The target was the Act minimal PKS acyl carrier protein from Actinomycetes: MRLTQADLVRAIRAAAGDSELADLDGDILELRFDELGYDSLALLEVAATLRRTHGITVPEDAVVELGTPAELLRFVNEGVR

The starting design was a 78-residue minibinder: SMTILERIEELERKVDALPKDIEAYQRFRRRVERAKRLHDRYLERNGGRVPELIRRLLAEEIDRQARAFDALRRELDQ

In silico complex, binder last:
């Protein structure tokens, strides 16, 4: 399975709402999650949403260390090693 | 000392005493609700115990929000 940027943005909005600091429909892949206004608790909710909507498991200790949307997409699409 | 749930609930009581029509109320309310939801989810998922990683993340967020709340309260009281 391959998660797209659009899929991730939908999961972020569902889990944590829109960013007050950036437009999630813009060029956000290399912005840090904290630059988008999302803390570690928000990332835990995103992980839970991805499991629910896509069957993807991102371990809690991994998701809170992924700094950008690009890193999260790579983690999910390239698989857990 | 207080459990993490007791700390979340204490902050919730303080936040619920804020005027409901200010933007800060909604921000604090969302943060408290997320913390409670995650606490309850992991408690149920793990047989009545919150994993240490989750407890630490909850504590860090609640501490951050409590400090932000205290700063707001001082400004409102001026």
């Amino acid at each position: 399975m391959r998660l797209t940027q659009a899929d991730l943005v939908r999961a972020i909005r569902a889990a944590a709402g829109d960013s007050e600091l950036a437009d999630l429909d813009g060029d956000i892949l290399e912005l840090r999650f904290d630059e988008l206004g999302y803390d570690s608790l928000a990332l835990l909710e995103v992980a839970a949403t991805l499991r629910r909507t896509h069957g993807i498991t991102v371990p809690e200790d991994a998701v809170v260390e992924l700094g950008t949307p690009a890193e999260l997409l790579r983690f999910v699409n390239e698989g857990v090693r | 000392s207080m459990t993490i749930l007791e700390r979340i609930e204490e902050l919730e009581r303080k936040v619920d005493a804020l005027p409901k029509d200010i933007e800060a109320y909604q921000r604090f309310r969302r943060r408290v609700e997320r913390a409670k939801r995650l606490h309850d989810r992991y408690l149920e998922r793990n047989g009545g115990r919150v994993p240490e990683l989750i407890r630490r993340l909850l504590a860090e967020e609640i501490d951050r929000q409590a400090r932000a709340f205290d700063a707001l309260r001082r400004e409102l009281d001026q």

The site was an acidic, largely helical surface around target Leu41 and Leu44. Arginines on the binder's second helix paired with target Glu20, Asp39 and Glu45, while aliphatic side chains from its second and third helices covered the two leucines. All structures and outcomes were computed, and none was checked by experiment. Residues below belong to the binder unless marked as the target's, and the reference is the best design at the time of each trial.

Trial 1 made the substitution R34L in the second helix, where Arg34 lay against target Leu41, Ala42 and Glu45. The result was a large predicted loss. Leucine missed target Ala42, and Arg30 lost its salt bridge to target Glu20. Arginine's length and charge probably suited this acidic surface better.

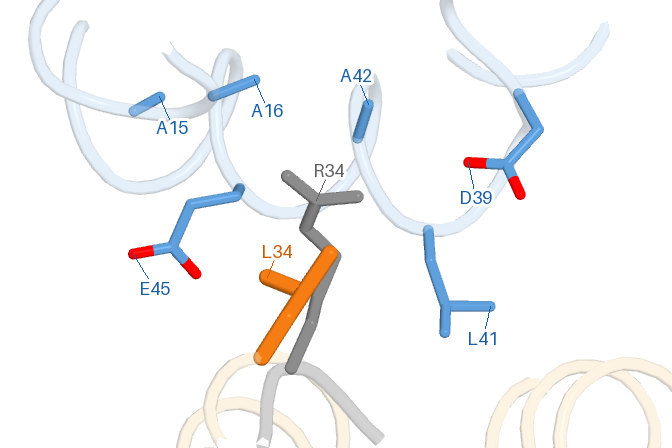
R34L near target Leu41, Ala42 and Glu45, with the old side chain gray, the new one orange and target residues blue. Here and below, any dashes link polar atoms that lie close in one sampled model; a bond that most other predictions lack is treated as absent in the text.

Trial 2 combined R27Y, Y42F and L57D. Arg27 had grazed target Glu20, Tyr42 had hydrogen-bonded to target Glu60, and Leu57 had rested on target Leu44. The calculation strongly disfavored the variant and could not place it reliably. Removing the hydroxyl or putting a carboxylate beside a leucine could each have contributed.

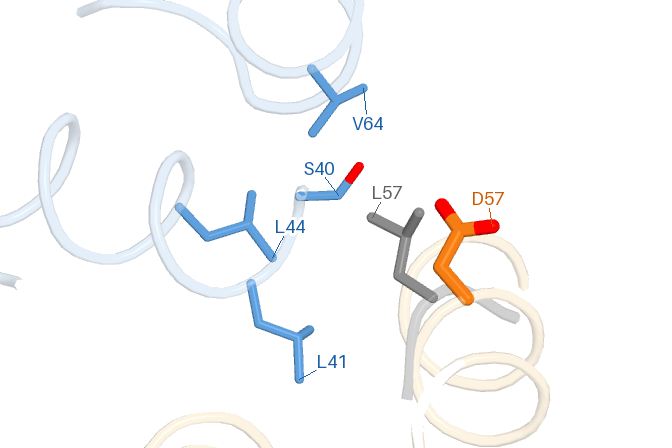
L57D near target Leu41 and Leu44, with the variant laid onto the earlier pose.

Trial 3 introduced I22V, R37E and A71E. Of the original residues, only Arg37 engaged the target, through a salt bridge to its Glu45. This design came out far behind in the prediction. Glu37 now faced a like charge, a plausible cause, though the substitutions were not separated.

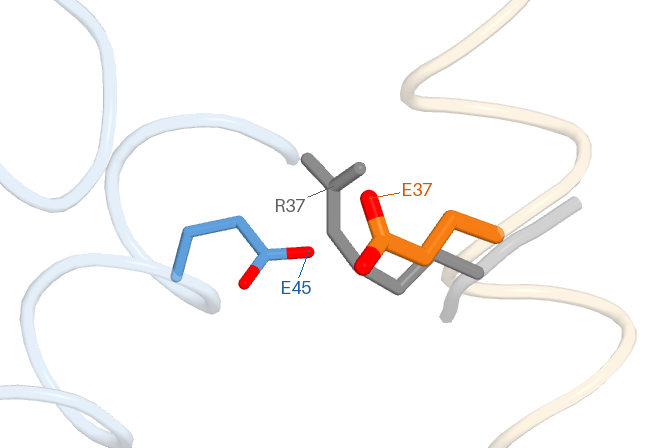
R37E beside target Glu45.

Trial 4 brought together L38F, R45L and L57I. Leu38 had sat against target Leu41, Leu44 and Glu45, and Leu57 against target Leu44, while Arg45 had no stable partner. The variant was far inferior by the score. No dependable complex emerged, leaving crowding by the phenyl ring as only one possibility.

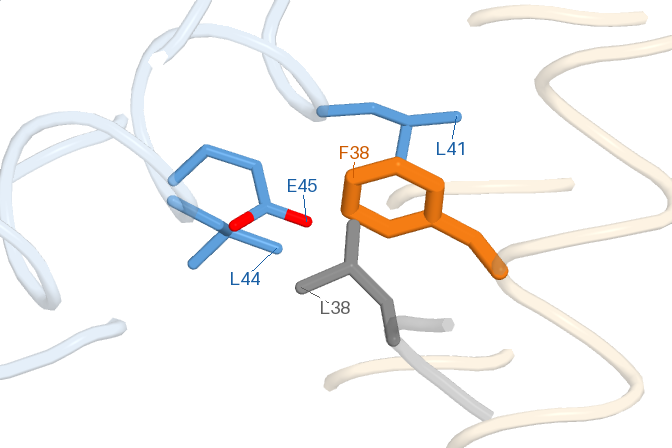
L38F with target Leu41, Leu44 and Glu45.

Trial 5 joined the same central substitution, L38F, to Q26R and R67D, both at positions without lasting target contact. A large predicted loss followed. Phe38 kept leucine's partners, but Arg30 parted from target Glu20 and Arg34 from target Ala42. The ring may have displaced its neighbors, although the charge changes could also have mattered.

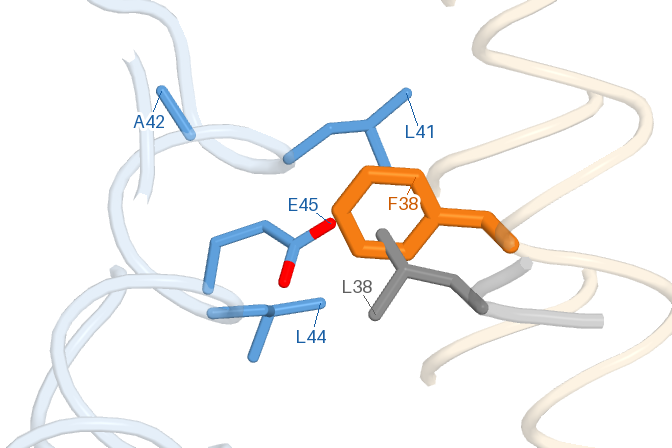
L38F among target Leu41, Ala42, Leu44 and Glu45.

Trial 6 tested A35R alone, at a second-helix alanine that only brushed target Leu41. It came out ahead in the prediction and became the reference. Arg35 formed a salt bridge with target Asp39, and the binder shifted: Arg34 left target Leu41, Ala42 and Glu45 to hydrogen-bond with the backbone of target Ala16 and Gly37. The long cationic side chain probably anchored the new arrangement by reaching a carboxylate that alanine could not.

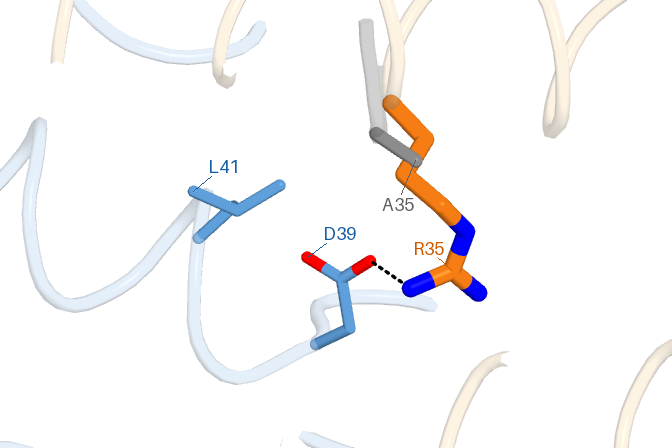
A35R near target Asp39 and Leu41, with the old binder laid onto the new pose.

Trial 7 made R31N, L58M and E61S. In the shifted pose, Arg31 skimmed target Gly37, Leu58 touched target Leu41, and Glu61 hydrogen-bonded to the side chain and backbone of target Ser40, close to target Asp39. The calculation disfavored the set. Asn31 and Met58 kept their predecessors' contacts, but Ser61 lost the hydrogen bonds, perhaps because it was too short.

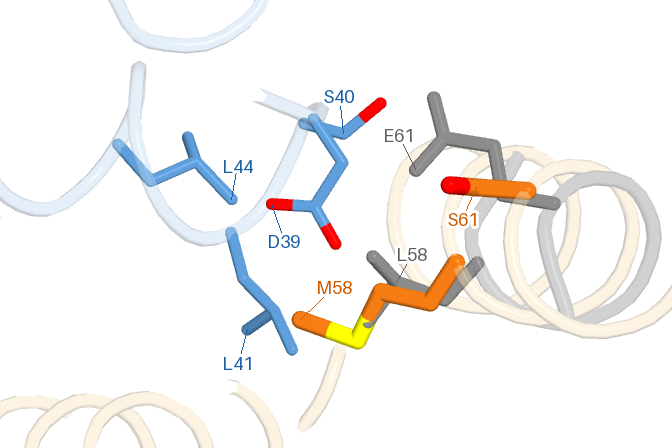
E61S and L58M near target Asp39, Ser40, Leu41 and Leu44.

Trial 8 placed L57K in the third helix, where Leu57 now leaned on target Val64. The prediction was essentially unchanged, and the reference stayed. Lysine preserved that contact and added a salt bridge to target Glu65, which may have been too exposed to water to contribute much.

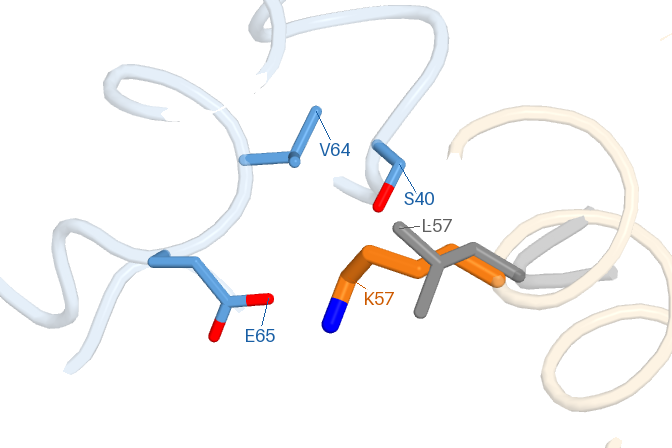
L57K beside target Val64 and Glu65.

Trial 9 applied R45Y to an arginine that, since the shift, had paired with target Glu45 and touched target Ala48. The variant fell far behind in the prediction, with no trustworthy placement. Tyrosine could not supply the ion pair, and its rigid ring may have fitted poorly.

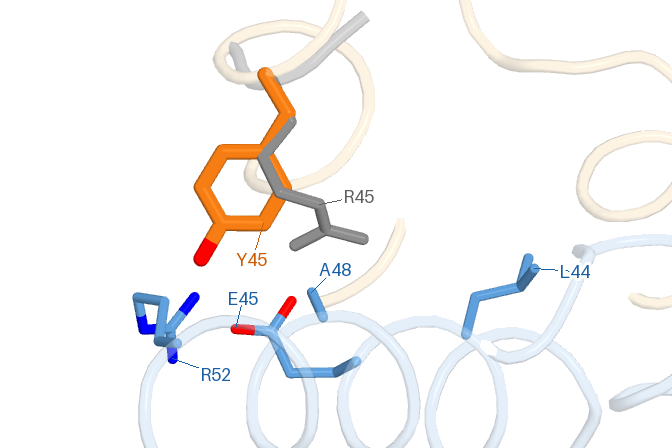
R45Y near target Glu45 and Ala48, with the variant laid onto the earlier pose.

Trial 10 used E61M to replace the glutamate that bonded to target Ser40 beside the like charge of target Asp39. This was a predicted loss. Methionine lay against target Asp39, Ser40 and Leu41, while Tyr42 lost touch with target Leu41 and Ile54 with target Val64. Together with trial 7, this suggested that the hydrogen bonds outweighed the nearby repulsion.

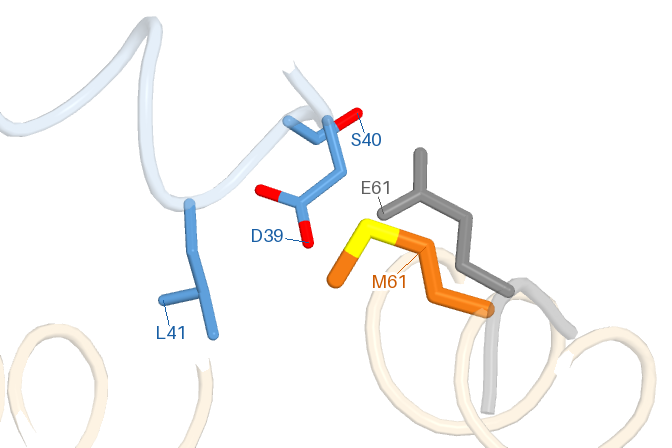
E61M with target Asp39, Ser40 and Leu41.

Trial 11 comprised L38F, L58I and Q65F. Both leucines had touched target Leu41, Leu38 also meeting target Ala42 and Glu45, whereas Gln65 had no regular partner. The variant was heavily disfavored by the calculation, and its docking was uncertain. Every design containing Phe38 had fared badly, hinting at limited room, but that substitution was never tested alone.

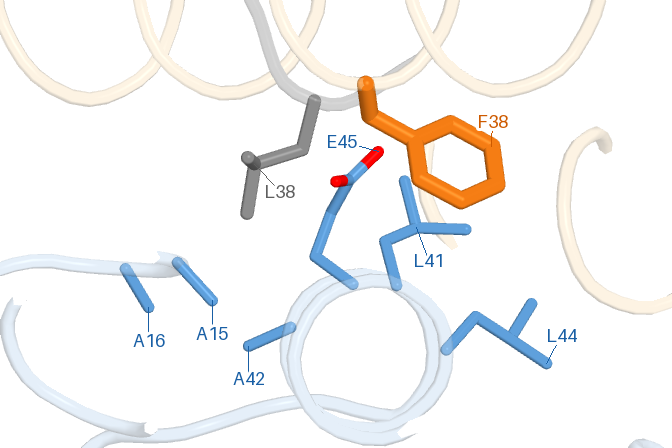
L38F amid target Ala16, Leu41, Ala42 and Glu45.

Trial 12 combined R34K, H39L and L53F. Arg34 had bonded to the backbone of target Ala16 and Gly37, His39 had scarcely reached target Leu41, and Leu53 had rested on target Asp61. The design came out level by the score and was set aside. Lys34 kept only the bond to target Ala16, Leu39 settled against target Leu41, and Phe53 spanned target Glu60 and Asp61. Small gains and losses may have cancelled.

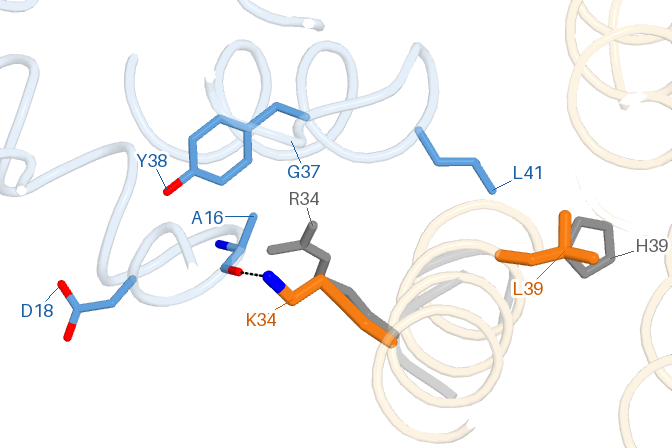
R34K and H39L near target Ala16, Gly37 and Leu41.

Trial 13 introduced L18Y, R37Y and L57K. Leu18, in a loop, and Arg37 had no persistent target contact in this pose, while Leu57 touched target Val64. The calculation favored the combination, and all three substitutions entered the reference. Neither tyrosine engaged the target, and Lys57 simply kept the valine contact, so the contacts did not explain the gain. Since L57K alone had been neutral, one or both tyrosines may have acted indirectly.

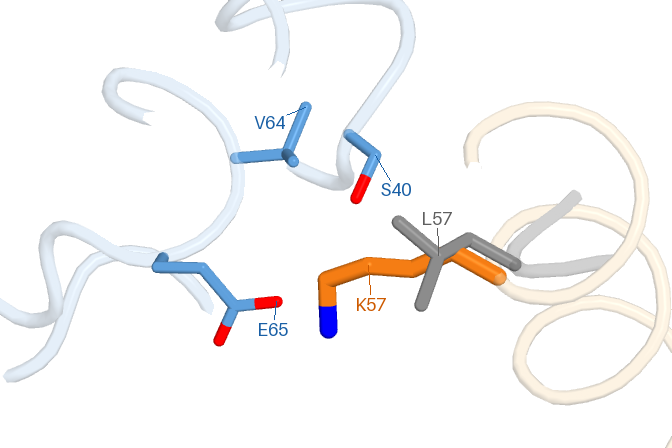
L57K with target Ser40, Val64 and Glu65.

Trial 14 made E23S, R45A and L58F. Glu23 had sat near the like charge of target Glu20, Arg45 had paired with target Glu45, and Leu58 had covered target Ser40 and Leu41. The result was inferior by the score. Ser23 and Ala45 had no stable partners, and Phe58 met target Leu41 and Leu44 as Ile54 lost the latter. The missing salt bridge or the added bulk probably outweighed any relief of repulsion.

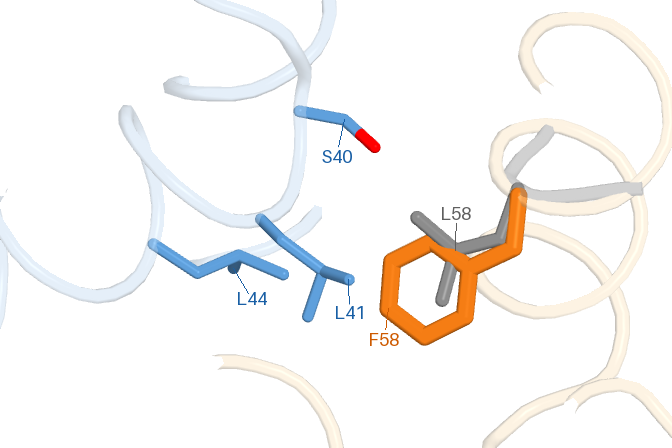
L58F beside target Ser40, Leu41 and Leu44.

Trial 15 tested H39Y, L53K and R67E. His39 had lain at the fringe of target Leu41, Leu53 on target Asp61, and Arg67 outside the interface. The prediction hardly moved, so the reference was retained. Tyr39 contacted target Leu41, and Lys53 bonded to the backbone of target Asp61 and paired with target Glu65. The cost of shedding water may have offset these polar contacts.

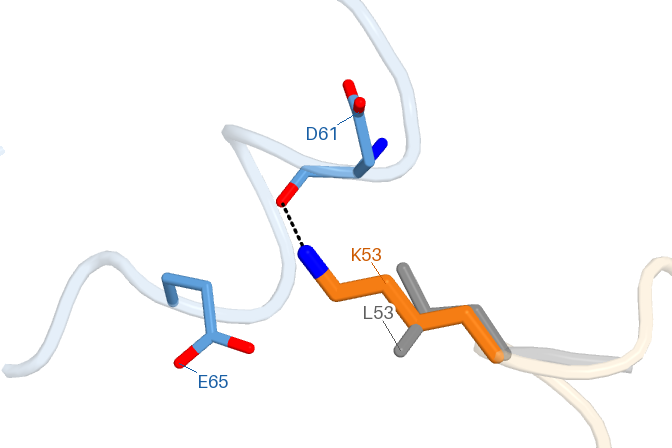
L53K near target Asp61 and Glu65.

Trial 16 made the single substitution D40L at a second-helix aspartate with no consistent target partner. The predicted loss was large. Leu40 had no partner either, yet Leu38 came off target Leu41 and met target Ala16, among other rearrangements. Direct contacts offered no explanation, but Asp40 may have steadied its own arginine-rich helix.

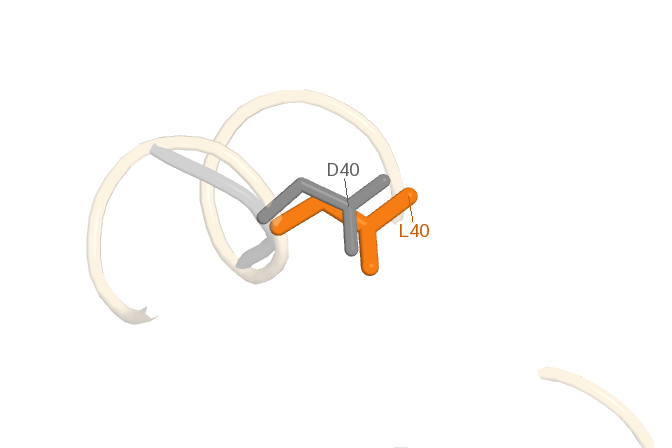
D40L with the old binder laid onto the new pose and no target residue close enough to draw.

Trial 17 joined R34K, L53K and R73A. Arg34 had bonded to the backbone of target Ala16 and Asp18, Leu53 had touched target Asp61, and Arg73 had no firm contact. The calculation found little difference, and the variant was not kept. Lys34 held on to target Ala16 alone, while Lys53 only grazed target Asp61. As in trial 12, lysine seemed an adequate substitute at position 34.

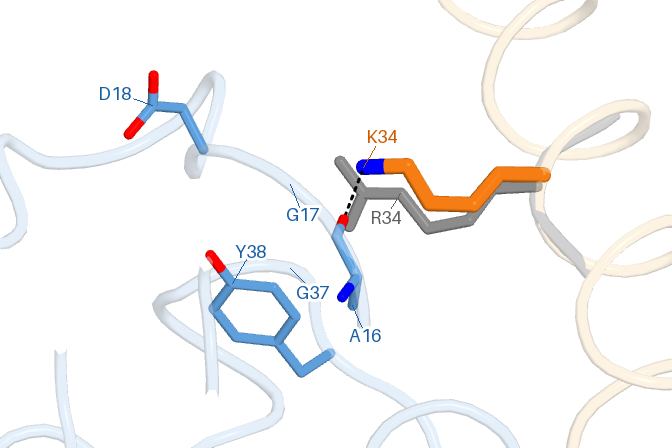
R34K near target Ala16, Asp18 and Gly37.

The best design came from trial 13, carried L18Y, A35R, R37Y and L57K, and stood far ahead of the start in the prediction, with a confidently modelled interface: SMTILERIEELERKVDAYPKDIEAYQRFRRRVERRKYLHDRYLERNGGRVPELIRRKLAEEIDRQARAFDALRRELDQ

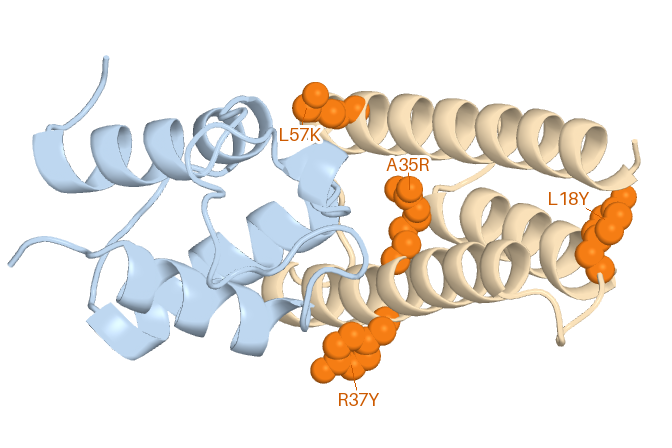
The final complex, with the target pale blue, the binder pale orange and side chains that differ from the start as orange spheres.

Overall, the predictions favored an aliphatic center bordered by positive charge. Leu38, Ile54 and Leu58 covered target Leu41, Leu44 and Val64, helped by Tyr42, which also hydrogen-bonded to target Glu60. Around them, Arg35 paired with target Asp39, the only gain traced to a single substitution, while Arg41 and Arg45 paired with target Glu45 and Arg30 with target Glu20. Position 34 suited a long cationic donor to the target's backbone, and position 61 a glutamate able to bond with target Ser40.

Extra salt bridges from positions 53 and 57 to target Glu65 brought no evident predicted benefit. The calculation disfavored leucine at 34 or 40, tyrosine at 45 and methionine at 61. On the weaker evidence of combined substitutions, it also argued against phenylalanine at 38 or 58 and against new acidic residues at 37 or 57, facing this already acidic target.